# Reading the interface between a minibinder and ribosomal protein bL9

The target was large ribosomal subunit protein bL9: MQVILLDKVVHLGNIGDQVNVKSGFARNFLIPQGKAVMATKANIEYFEARRAELEAKAAEVLAAAQARAAKLAELGSVTIASKAGDEGRLFGSITTRDVADAVTAAGVEVAKSEVRLSTGPIRTLGDHEVKFQLHGEVFATINVIVVAE

The starting design was a 78-residue minibinder: DSEEDEEDLKEFLKDMIQMIKTQIKKYKKVQKKIKKILEEEDFNEEEIIEIIRDFLFKFTLMLNTMKQDKKDFIEKFQ

This is the structural model for those sequences.
């Protein structure tokens, strides 16, 4: 029986592979567990059409993330005003949401989930290097300048 | 042989029931995932749409598999 894998199966293949297996193995293990489907003509055509659509969409999303990374590089920095006490410590903190809002207001749309604050919220005035993960392996860095209100 | 035919029918129905159970389990996982996303303060509608599209894609593949199994079973007894 020929099947299309929907998941990686050890010693058999990867997602999308068409493999020939014993009918009992397909009917009692692969298909009931949702790890494969029959490689009918309809399923082959439907899988390939969906694969092409997914690949085109992934390329579009990657290109958009790269364009945002380039815009962040051109922006270079954003300034956030916050209330500070003596010695430059903030009364509160600047979170990923605050950074995302400031960058979005400056013209580059980013979500708080895309902001990486490796040492946690920002709690001091001055320059802070902030990393963004915009999609997959697309990263960008800006300088977040915290000034006293 | 009518006894062999009855055992073949029972096996076919058991296989179809198992495929249905698998789809129900997948549906429940999708429902739970969507509910969790909807509880977020600023949920992403496009994320939900893609989850639904992926589920429908895999469901269609399984539906075509079940249709072929039905066709093969019926042809065996003609």
């Amino acid at each position: 029986m020929q099947v299309i894998l929907l998941d990686k199966v050890v010693h058999l293949g990867n997602i999308g592979d068409q493999v020939n297996v014993k009918s009992g193995f397909a009917r009692n293990f692969l298909i009931p567990q949702g790890k494969a489907v029959m490689a009918t003509k309809a399923n082959i055509e439907y899988f390939e059409a969906r694969r092409a659509e997914l690949e085109a969409k992934a390329a579009e999303v990657l290109a958009a993330a790269q364009a945002r990374a380039a815009k962040l590089a051109e922006l270079g920095s954003v300034t956030i005003a916050s209330k500070a006490g003596d010695e430059g410590r903030l009364f509160g903190s600047i979170t990923t949401r605050d950074v995302a809002d400031a960058v979005t207001a400056a013209g580059v749309e980013v979500a708080k989930s895309e902001v990486r604050l490796s040492t946690g919220p920002i709690r001091t005035l001055g320059d802070h290097e902030v990393k963004f993960q915009l999609h997959g392996e697309v990263f960008a860095t800006i300088n977040v300048i915290v000034v006293a209100e | 042989d009518s006894e062999e035919d009855e055992e073949d029918l029972k096996e076919f129905l058991k296989d179809m029931i198992q495929m249905i159970k698998t789809q129900i389990k997948k549906y429940k996982k999708v429902q739970k995932k969507i509910k969790k996303i909807l509880e977020e303060e600023d949920f992403n509608e496009e994320e939900i749409i893609e989850i639904i599209r992926d589920f429908l894609f895999k469901f269609t593949l399984m539906l075509n598999t079940m249709k072929q199994d039905k066709k093969d079973f019926i042809e065996k007894f003609q």

The binder laid two helices against the target. Its first helix met target Ile31, Pro32 and Gln33. Its second ran from target Lys57 and Arg50, across an aromatic patch at Tyr46 and Phe47, and past Asn43, Val37 and Met38 to Arg27. The site thus had a largely hydrophobic middle with positive charge at both ends.

All structures and binding effects described here were predicted by computation, not measured in a laboratory. Each mutant was built from, and compared with, the best design so far, called the reference.

## The central patch and the first helix

The first mutant combined Glu41Ala, Leu61Tyr and Gln68Arg in the binder and was predicted to be strongly deleterious. Leu61 had nestled among target Val37, Asn43, Tyr46 and Phe47, Gln68 had rested on target Met38 and Thr40, and Glu41 lay in a loop with no lasting contact. The mutant could not be placed reliably, so crowding by the tyrosine was only a possible explanation.

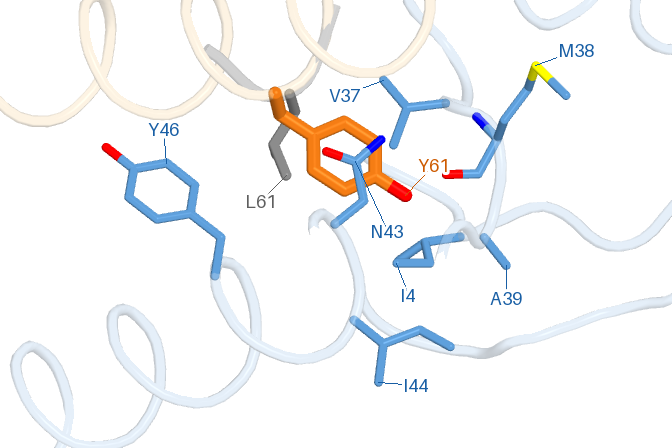
Leu61Tyr, overlaid on the earlier pose near target Val37, Asn43 and Tyr46, with the old side chain in gray, the new one in orange and target residues in blue. Only one of the repeated predictions is pictured each time, with dashes for its possible hydrogen bonds; the description keeps to bonds found in a majority of the models.

Asp15Asn with Leu61Gly was predicted to be deleterious. Binder Asn15 gained hydrogen bonds to target Asn28 and the backbone of Arg27. Gly61 kept a backbone hydrogen bond to target Asn43 but had no side chain to cover the hydrophobic patch, a loss that probably outweighed any gain.

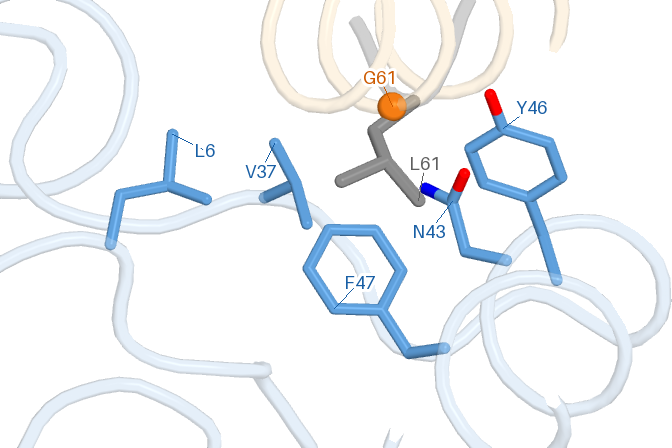
Leu61Gly beside target Val37, Asn43, Tyr46 and Phe47.

Asp15Asn with Lys26Gly was predicted to be beneficial. Where Asp15 had only grazed the target, Asn15 again bonded to Asn28 and the Arg27 backbone, and it lay against Pro32. Unlike aspartate, asparagine can donate a side-chain hydrogen bond to a backbone carbonyl. Gly26 gave up only a faint touch on target Gly34. Elsewhere, binder Glu11 gained a hydrogen bond to target Asn28, and binder Asp72 a salt bridge to target Arg27. Neither replacement was tested alone, and both entered the new reference.

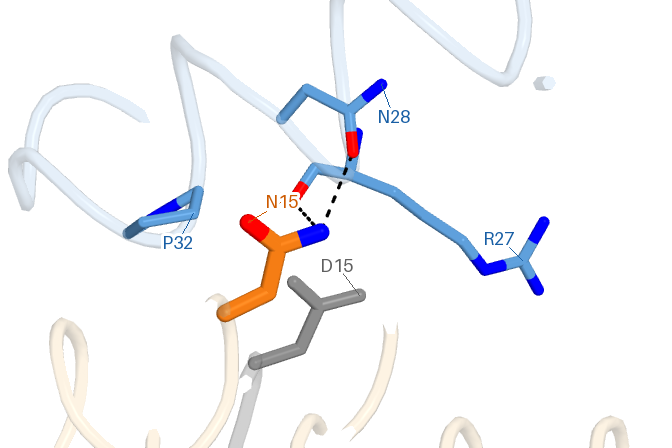
Asp15Asn beside target Arg27, Asn28 and Pro32.

The pairing of Gln18Met and Leu61Ile was predicted to be strongly deleterious. Met18 sat on target Pro32 just as glutamine had. Ile61 reached target Leu6 but lost Phe47. Isoleucine branches closer to the backbone than leucine, so the result suggested that shape mattered here as well as hydrophobicity.

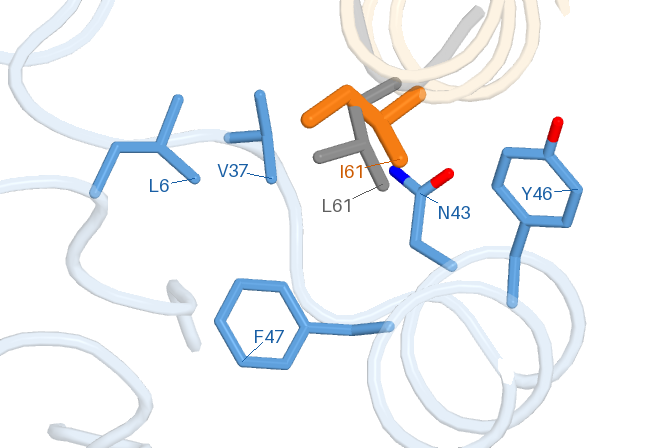
Leu61Ile among target Leu6, Val37, Asn43, Tyr46 and Phe47.

## Along the second helix

Arg53Val and Asp72Phe together were predicted to be deleterious. Binder Arg53 had formed a salt bridge with target Glu53, despite lying near the like charges of target Arg50 and Lys57, and binder Asp72 had paired with target Arg27. The hydrophobic replacements hardly reached the target, apparently offering little in exchange for those bridges.

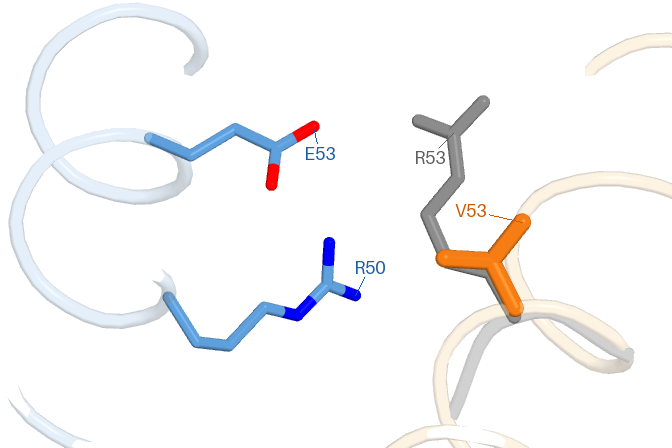
Arg53Val near target Arg50 and Glu53.

For Phe57Met with Gln68Glu, the predicted effect was deleterious. Phe57 had lain against target Tyr46, Phe47 and Arg50, and methionine lost Phe47, perhaps because a thin chain covers aromatic neighbors less fully than a ring. Glu68 still rested on target Met38 and Thr40, though its new charge may also have carried a cost.

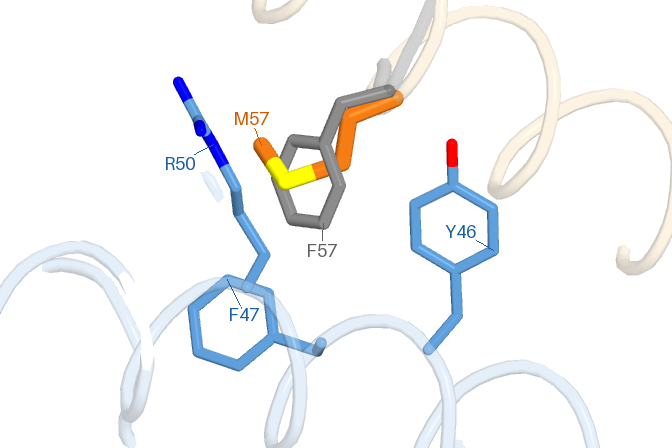
Phe57Met beside target Tyr46, Phe47 and Arg50.

A mutant carrying Glu11Gln and Thr65Ser was predicted to be neutral, and the reference stayed. Gln11 touched target Asn28 without the former hydrogen bond. Ser65 lost contact with target Ile31 but preserved the hydrogen bonds to Asn43 and the Met38 backbone, suggesting that threonine's hydroxyl mattered more than its methyl group.

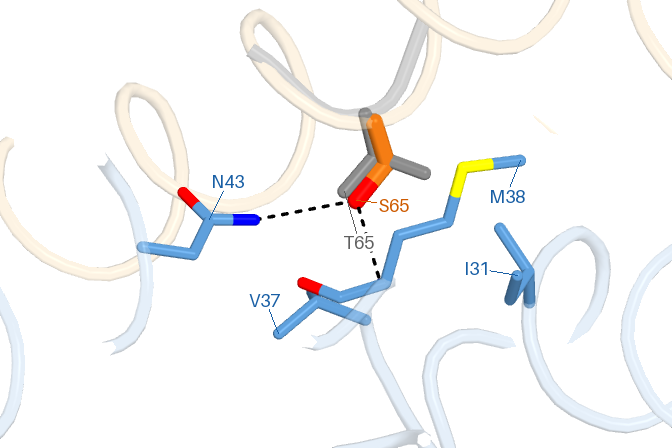
Thr65Ser among target Ile31, Val37, Met38 and Asn43.

Glu11Gly with Arg53Lys was also predicted to be neutral and was not kept. Lys53 preserved the salt bridge to target Glu53, as might be expected of another long, positive side chain. Gly11 lost the hydrogen bond to target Asn28, which therefore seemed dispensable.

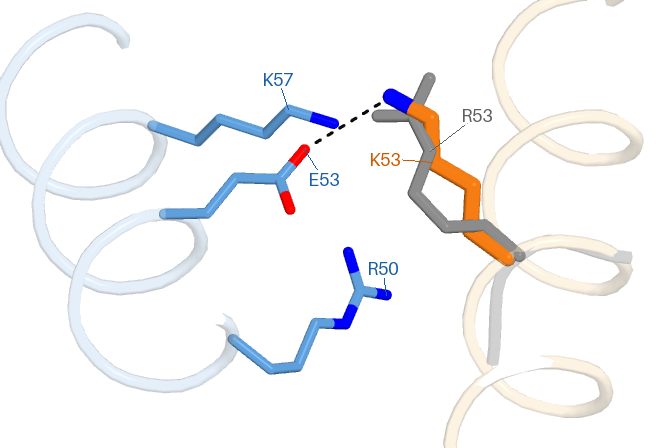
Arg53Lys near target Arg50, Glu53 and Lys57.

## The edges of the site

Combining Gln18Phe with Glu50Arg was predicted to be deleterious. Phe18 kept the contact with target Pro32. Binder Glu50 had formed salt bridges with target Arg50 and Lys57, whereas arginine found no stable partner, plausibly because like charges repelled it. Binder Glu11 and Asn15 also lost their hydrogen bonds to the target.

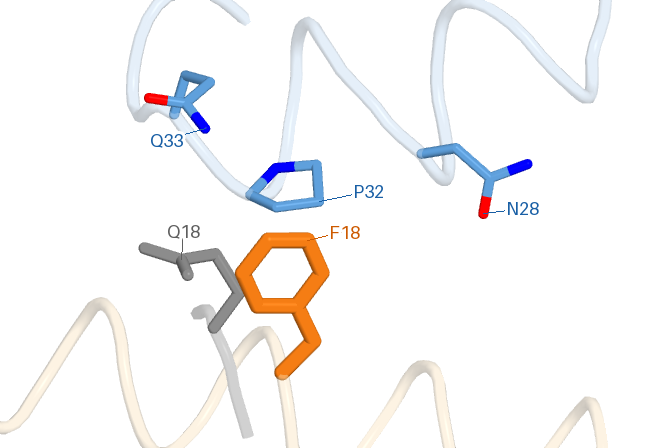
Gln18Phe beside target Asn28, Pro32 and Gln33.

Glu50Arg with Asp69Glu had a deleterious predicted effect. The longer Glu69 retained the salt bridge to target Arg27 and the contact with Met38. The charge reversal at binder position 50 again removed its salt bridges, and the hydrogen bonds from binder Glu11 and Asn15 again disappeared. Either loss could have contributed.

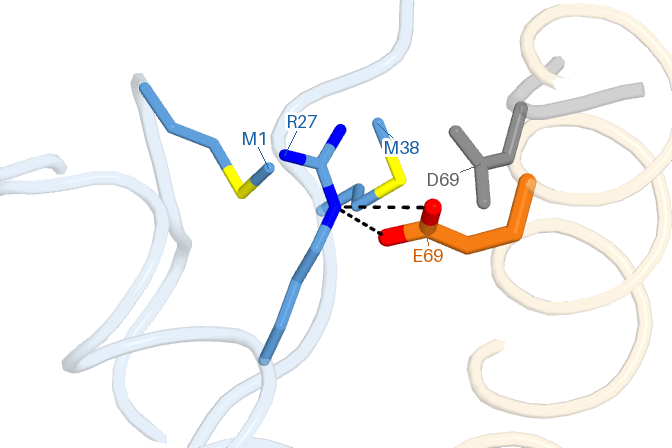
Asp69Glu near target Met1, Arg27 and Met38.

On the first helix, Gln18Phe and Thr22Phe were jointly predicted to be deleterious. Phe18 stayed on target Pro32. Phe22 lay against target Gln33 and Gly34 but, lacking a hydroxyl, could not keep threonine's hydrogen bond to the Pro32 backbone. Binder Asn15 also slipped off Pro32, so the added aromatic surface seemed a poor trade.

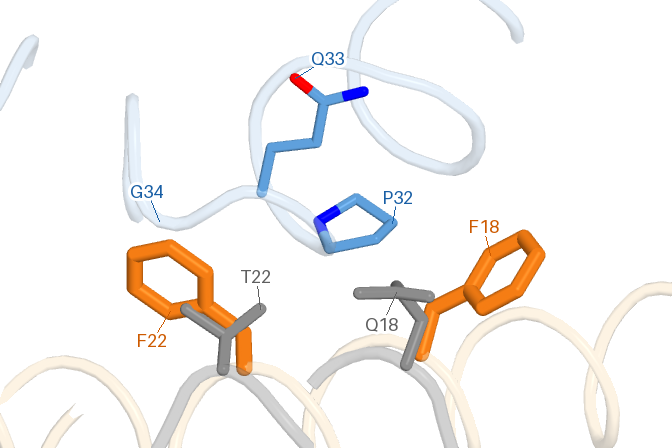
Thr22Phe and Gln18Phe beside target Pro32, Gln33 and Gly34.

The triple replacement Arg53Leu, Asn64Gln and Asp69Asn was predicted to be deleterious. Gln64 preserved the hydrogen bond to target Asn43. However, Leu53 lost the salt bridge to target Glu53, and Asn69 held target Arg27 by a hydrogen bond in place of a charge pair. Lost electrostatic attraction was a likely cause, although binder Met62 also parted from target Ile31.

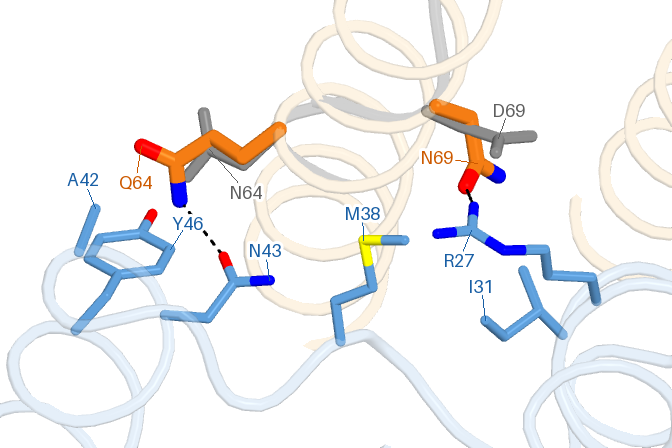
Asp69Asn and Asn64Gln with target Arg27, Met38 and Asn43.

When Glu50Arg accompanied Phe57Tyr, the mutant was predicted to be deleterious. Tyr57 maintained the ring's contacts with target Tyr46, Phe47 and Arg50, while binder position 50 once more lost its salt bridges. This time binder Asn15 kept its hydrogen bonds, strengthening the inference that the charge reversal was costly in itself.

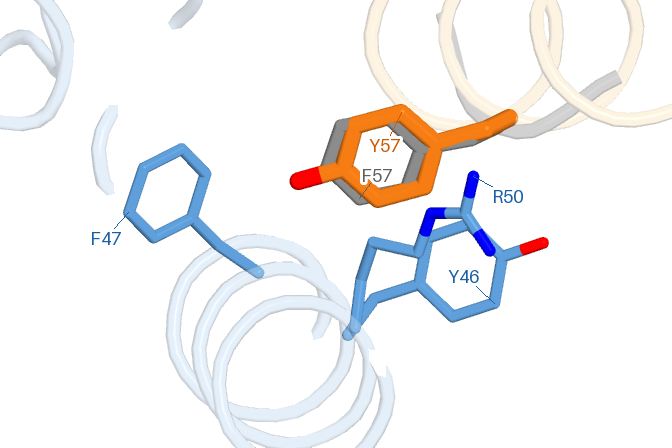
Phe57Tyr beside target Tyr46, Phe47 and Arg50.

## Around target Val37, Met38 and Asn43

Asn15Asp with Thr65Ile was predicted to be strongly deleterious, and no dependable bound arrangement emerged. The starting design had accommodated Asp15, so suspicion fell mainly on Ile65. It was bulkier than threonine and had no hydroxyl to offer target Asn43 or the Met38 backbone.

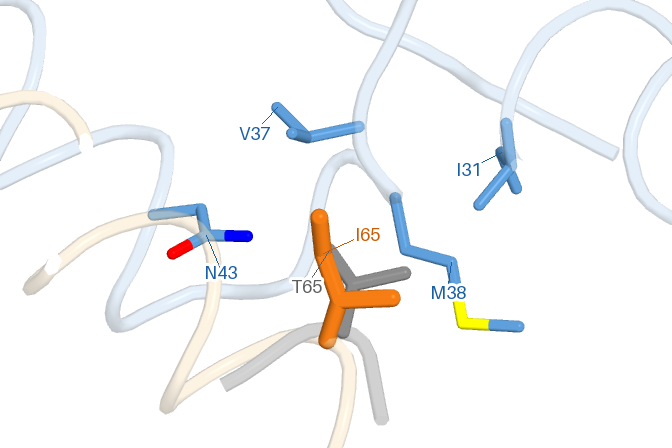
Thr65Ile, overlaid on the earlier pose, among target Ile31, Val37, Met38 and Asn43.

The prediction for Leu61His with Asp72Glu was strongly deleterious. The binder's placement was too uncertain to read new contacts. Glu72 retained the charge that had paired with target Arg27, whereas histidine brought a polar ring to the position facing target Val37, Tyr46 and Phe47, making it the likelier cause.

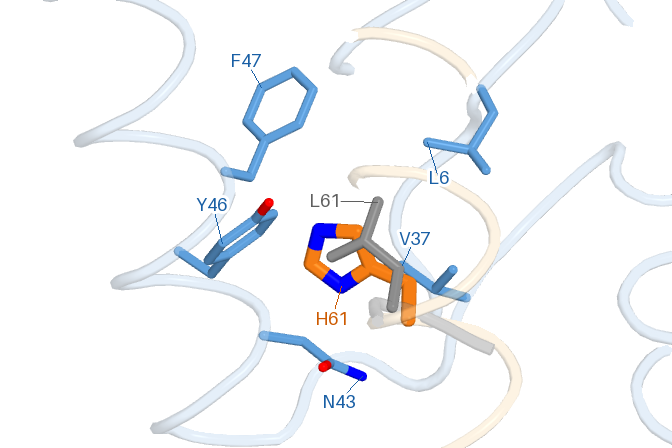
Leu61His with target Val37, Asn43, Tyr46 and Phe47.

Gly26Trp, Val30Ala and Leu61Met together were predicted to be beneficial. Trp26 reached target Leu6 and Gly34 from a position where glycine had made no lasting contact. Met61, flexible and unbranched, preserved leucine's contacts with target Val37, Asn43, Tyr46 and Phe47, while binder position 30 stayed off the interface. The tryptophan's added packing was a plausible explanation, but the effects could not be separated. All three replacements passed into the new reference.

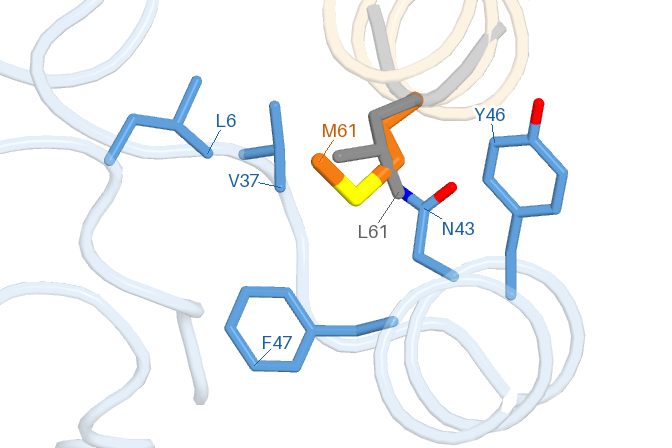
Leu61Met among target Leu6, Val37, Asn43, Tyr46 and Phe47.

## The second helix from end to end

Glu46Tyr with Glu50Leu was predicted to be strongly deleterious. In the new reference, binder Glu46 paired with target Lys57 and binder Glu50 with target Arg50. The tyrosine leaned on target Lys57 and Val61, but the leucine found no steady partner, and neither could balance a positive charge. Lost hydrogen bonds from binder Glu11 and Asn15 may have added to the cost.

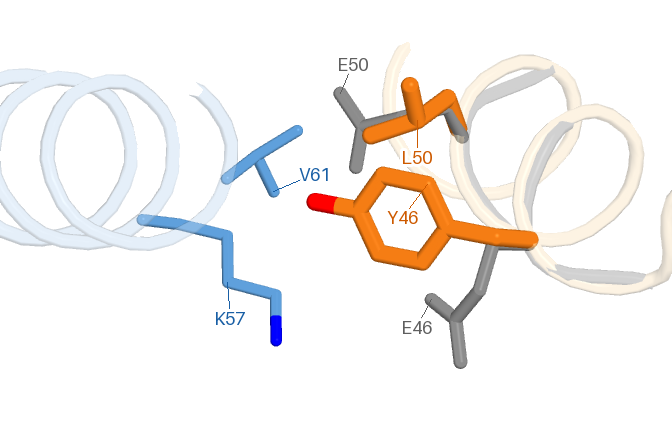
Glu46Tyr and Glu50Leu near target Lys57 and Val61, with the old binder overlaid on the new pose.

A mutant with Met61Tyr, Thr65Met and Gln68Tyr was predicted to be strongly deleterious. Tyr61 kept target Val37 and bonded to the Met38 backbone, but left Asn43, Tyr46 and Phe47. Met65 lost threonine's hydrogen bonds, and Tyr68 touched target Arg27 instead of Met38 and Thr40. Binder Met19 and Trp26 also lost target Ile31 and Leu6, respectively, suggesting that the extra bulk had shifted the binder.

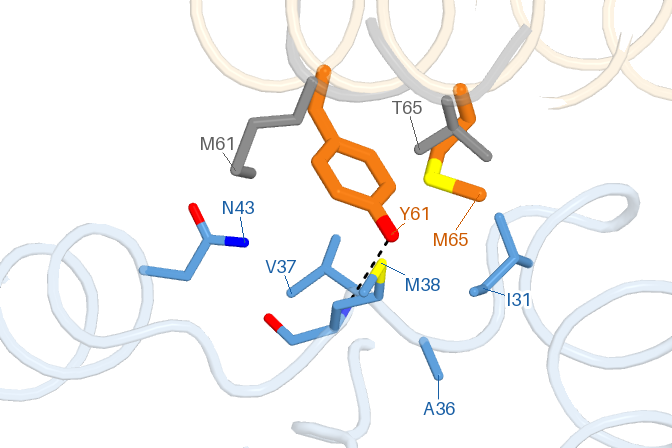
Met61Tyr and Thr65Met near target Ile31, Val37, Met38 and Asn43, with the old binder overlaid on the new pose.

Glu50Asp, Thr65Val and Asp72Glu in combination were predicted to be strongly deleterious. No trustworthy complex emerged, so contacts could not explain the result. Both acidic replacements kept their charge but changed their reach. Valine nearly matches threonine in shape yet lacks its hydroxyl, which again hinted that binder position 65 needed to hydrogen-bond to target Met38 and Asn43.

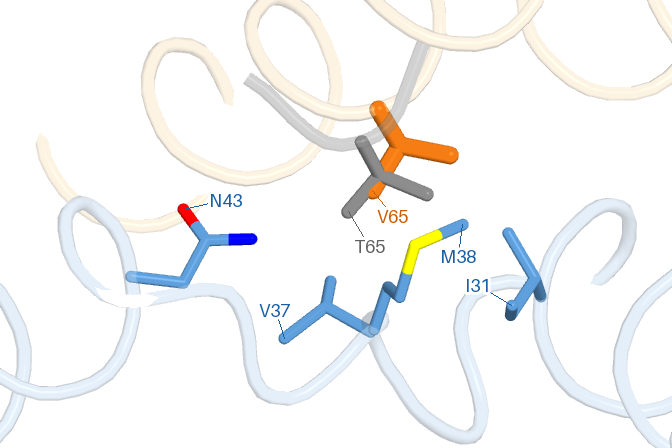
Thr65Val with target Ile31, Val37, Met38 and Asn43.

## What the target wanted from a binder

The best design carried Asp15Asn, Lys26Trp (by way of glycine), Val30Ala and Leu61Met, a set predicted to be strongly beneficial relative to the start.

Its sequence was: DSEEDEEDLKEFLKNMIQMIKTQIKWYKKAQKKIKKILEEEDFNEEEIIEIIRDFLFKFTMMLNTMKQDKKDFIEKFQ

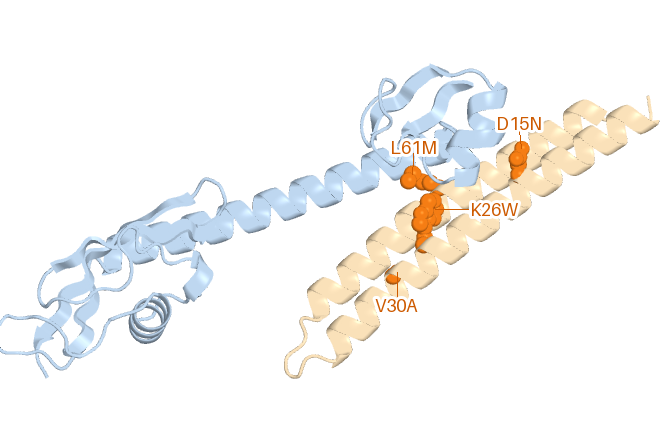
The whole final complex, with the target in pale blue, the binder in pale orange and side chains that differ from the start as orange spheres.

At the center, the predictions favored leucine or methionine at binder position 61 and a phenylalanine at 57, both reaching target Tyr46 and Phe47. Beside them, they favored threonine or serine at 65, bonded to target Asn43 and the Met38 backbone. On the binder's first helix, the preferred design used Asn15 and Thr22 to hydrogen-bond to the target backbone, and Trp26 to cover target Leu6 and Gly34.

At the ends, the predictions favored complementary charge: binder Glu46 and Glu50 facing target Lys57 and Arg50, binder Asp69 and Asp72 facing target Arg27, and arginine or lysine at binder position 53 facing target Glu53. Binder position 11 appeared tolerant of change.

Because replacements always came in groups, these preferences remained inferences. The changes to avoid, on this evidence, were glycine, isoleucine or a ring at binder position 61, a side chain without a hydroxyl at 65, paired phenylalanines at 18 and 22, and any that neutralized or reversed the charges in those salt bridges.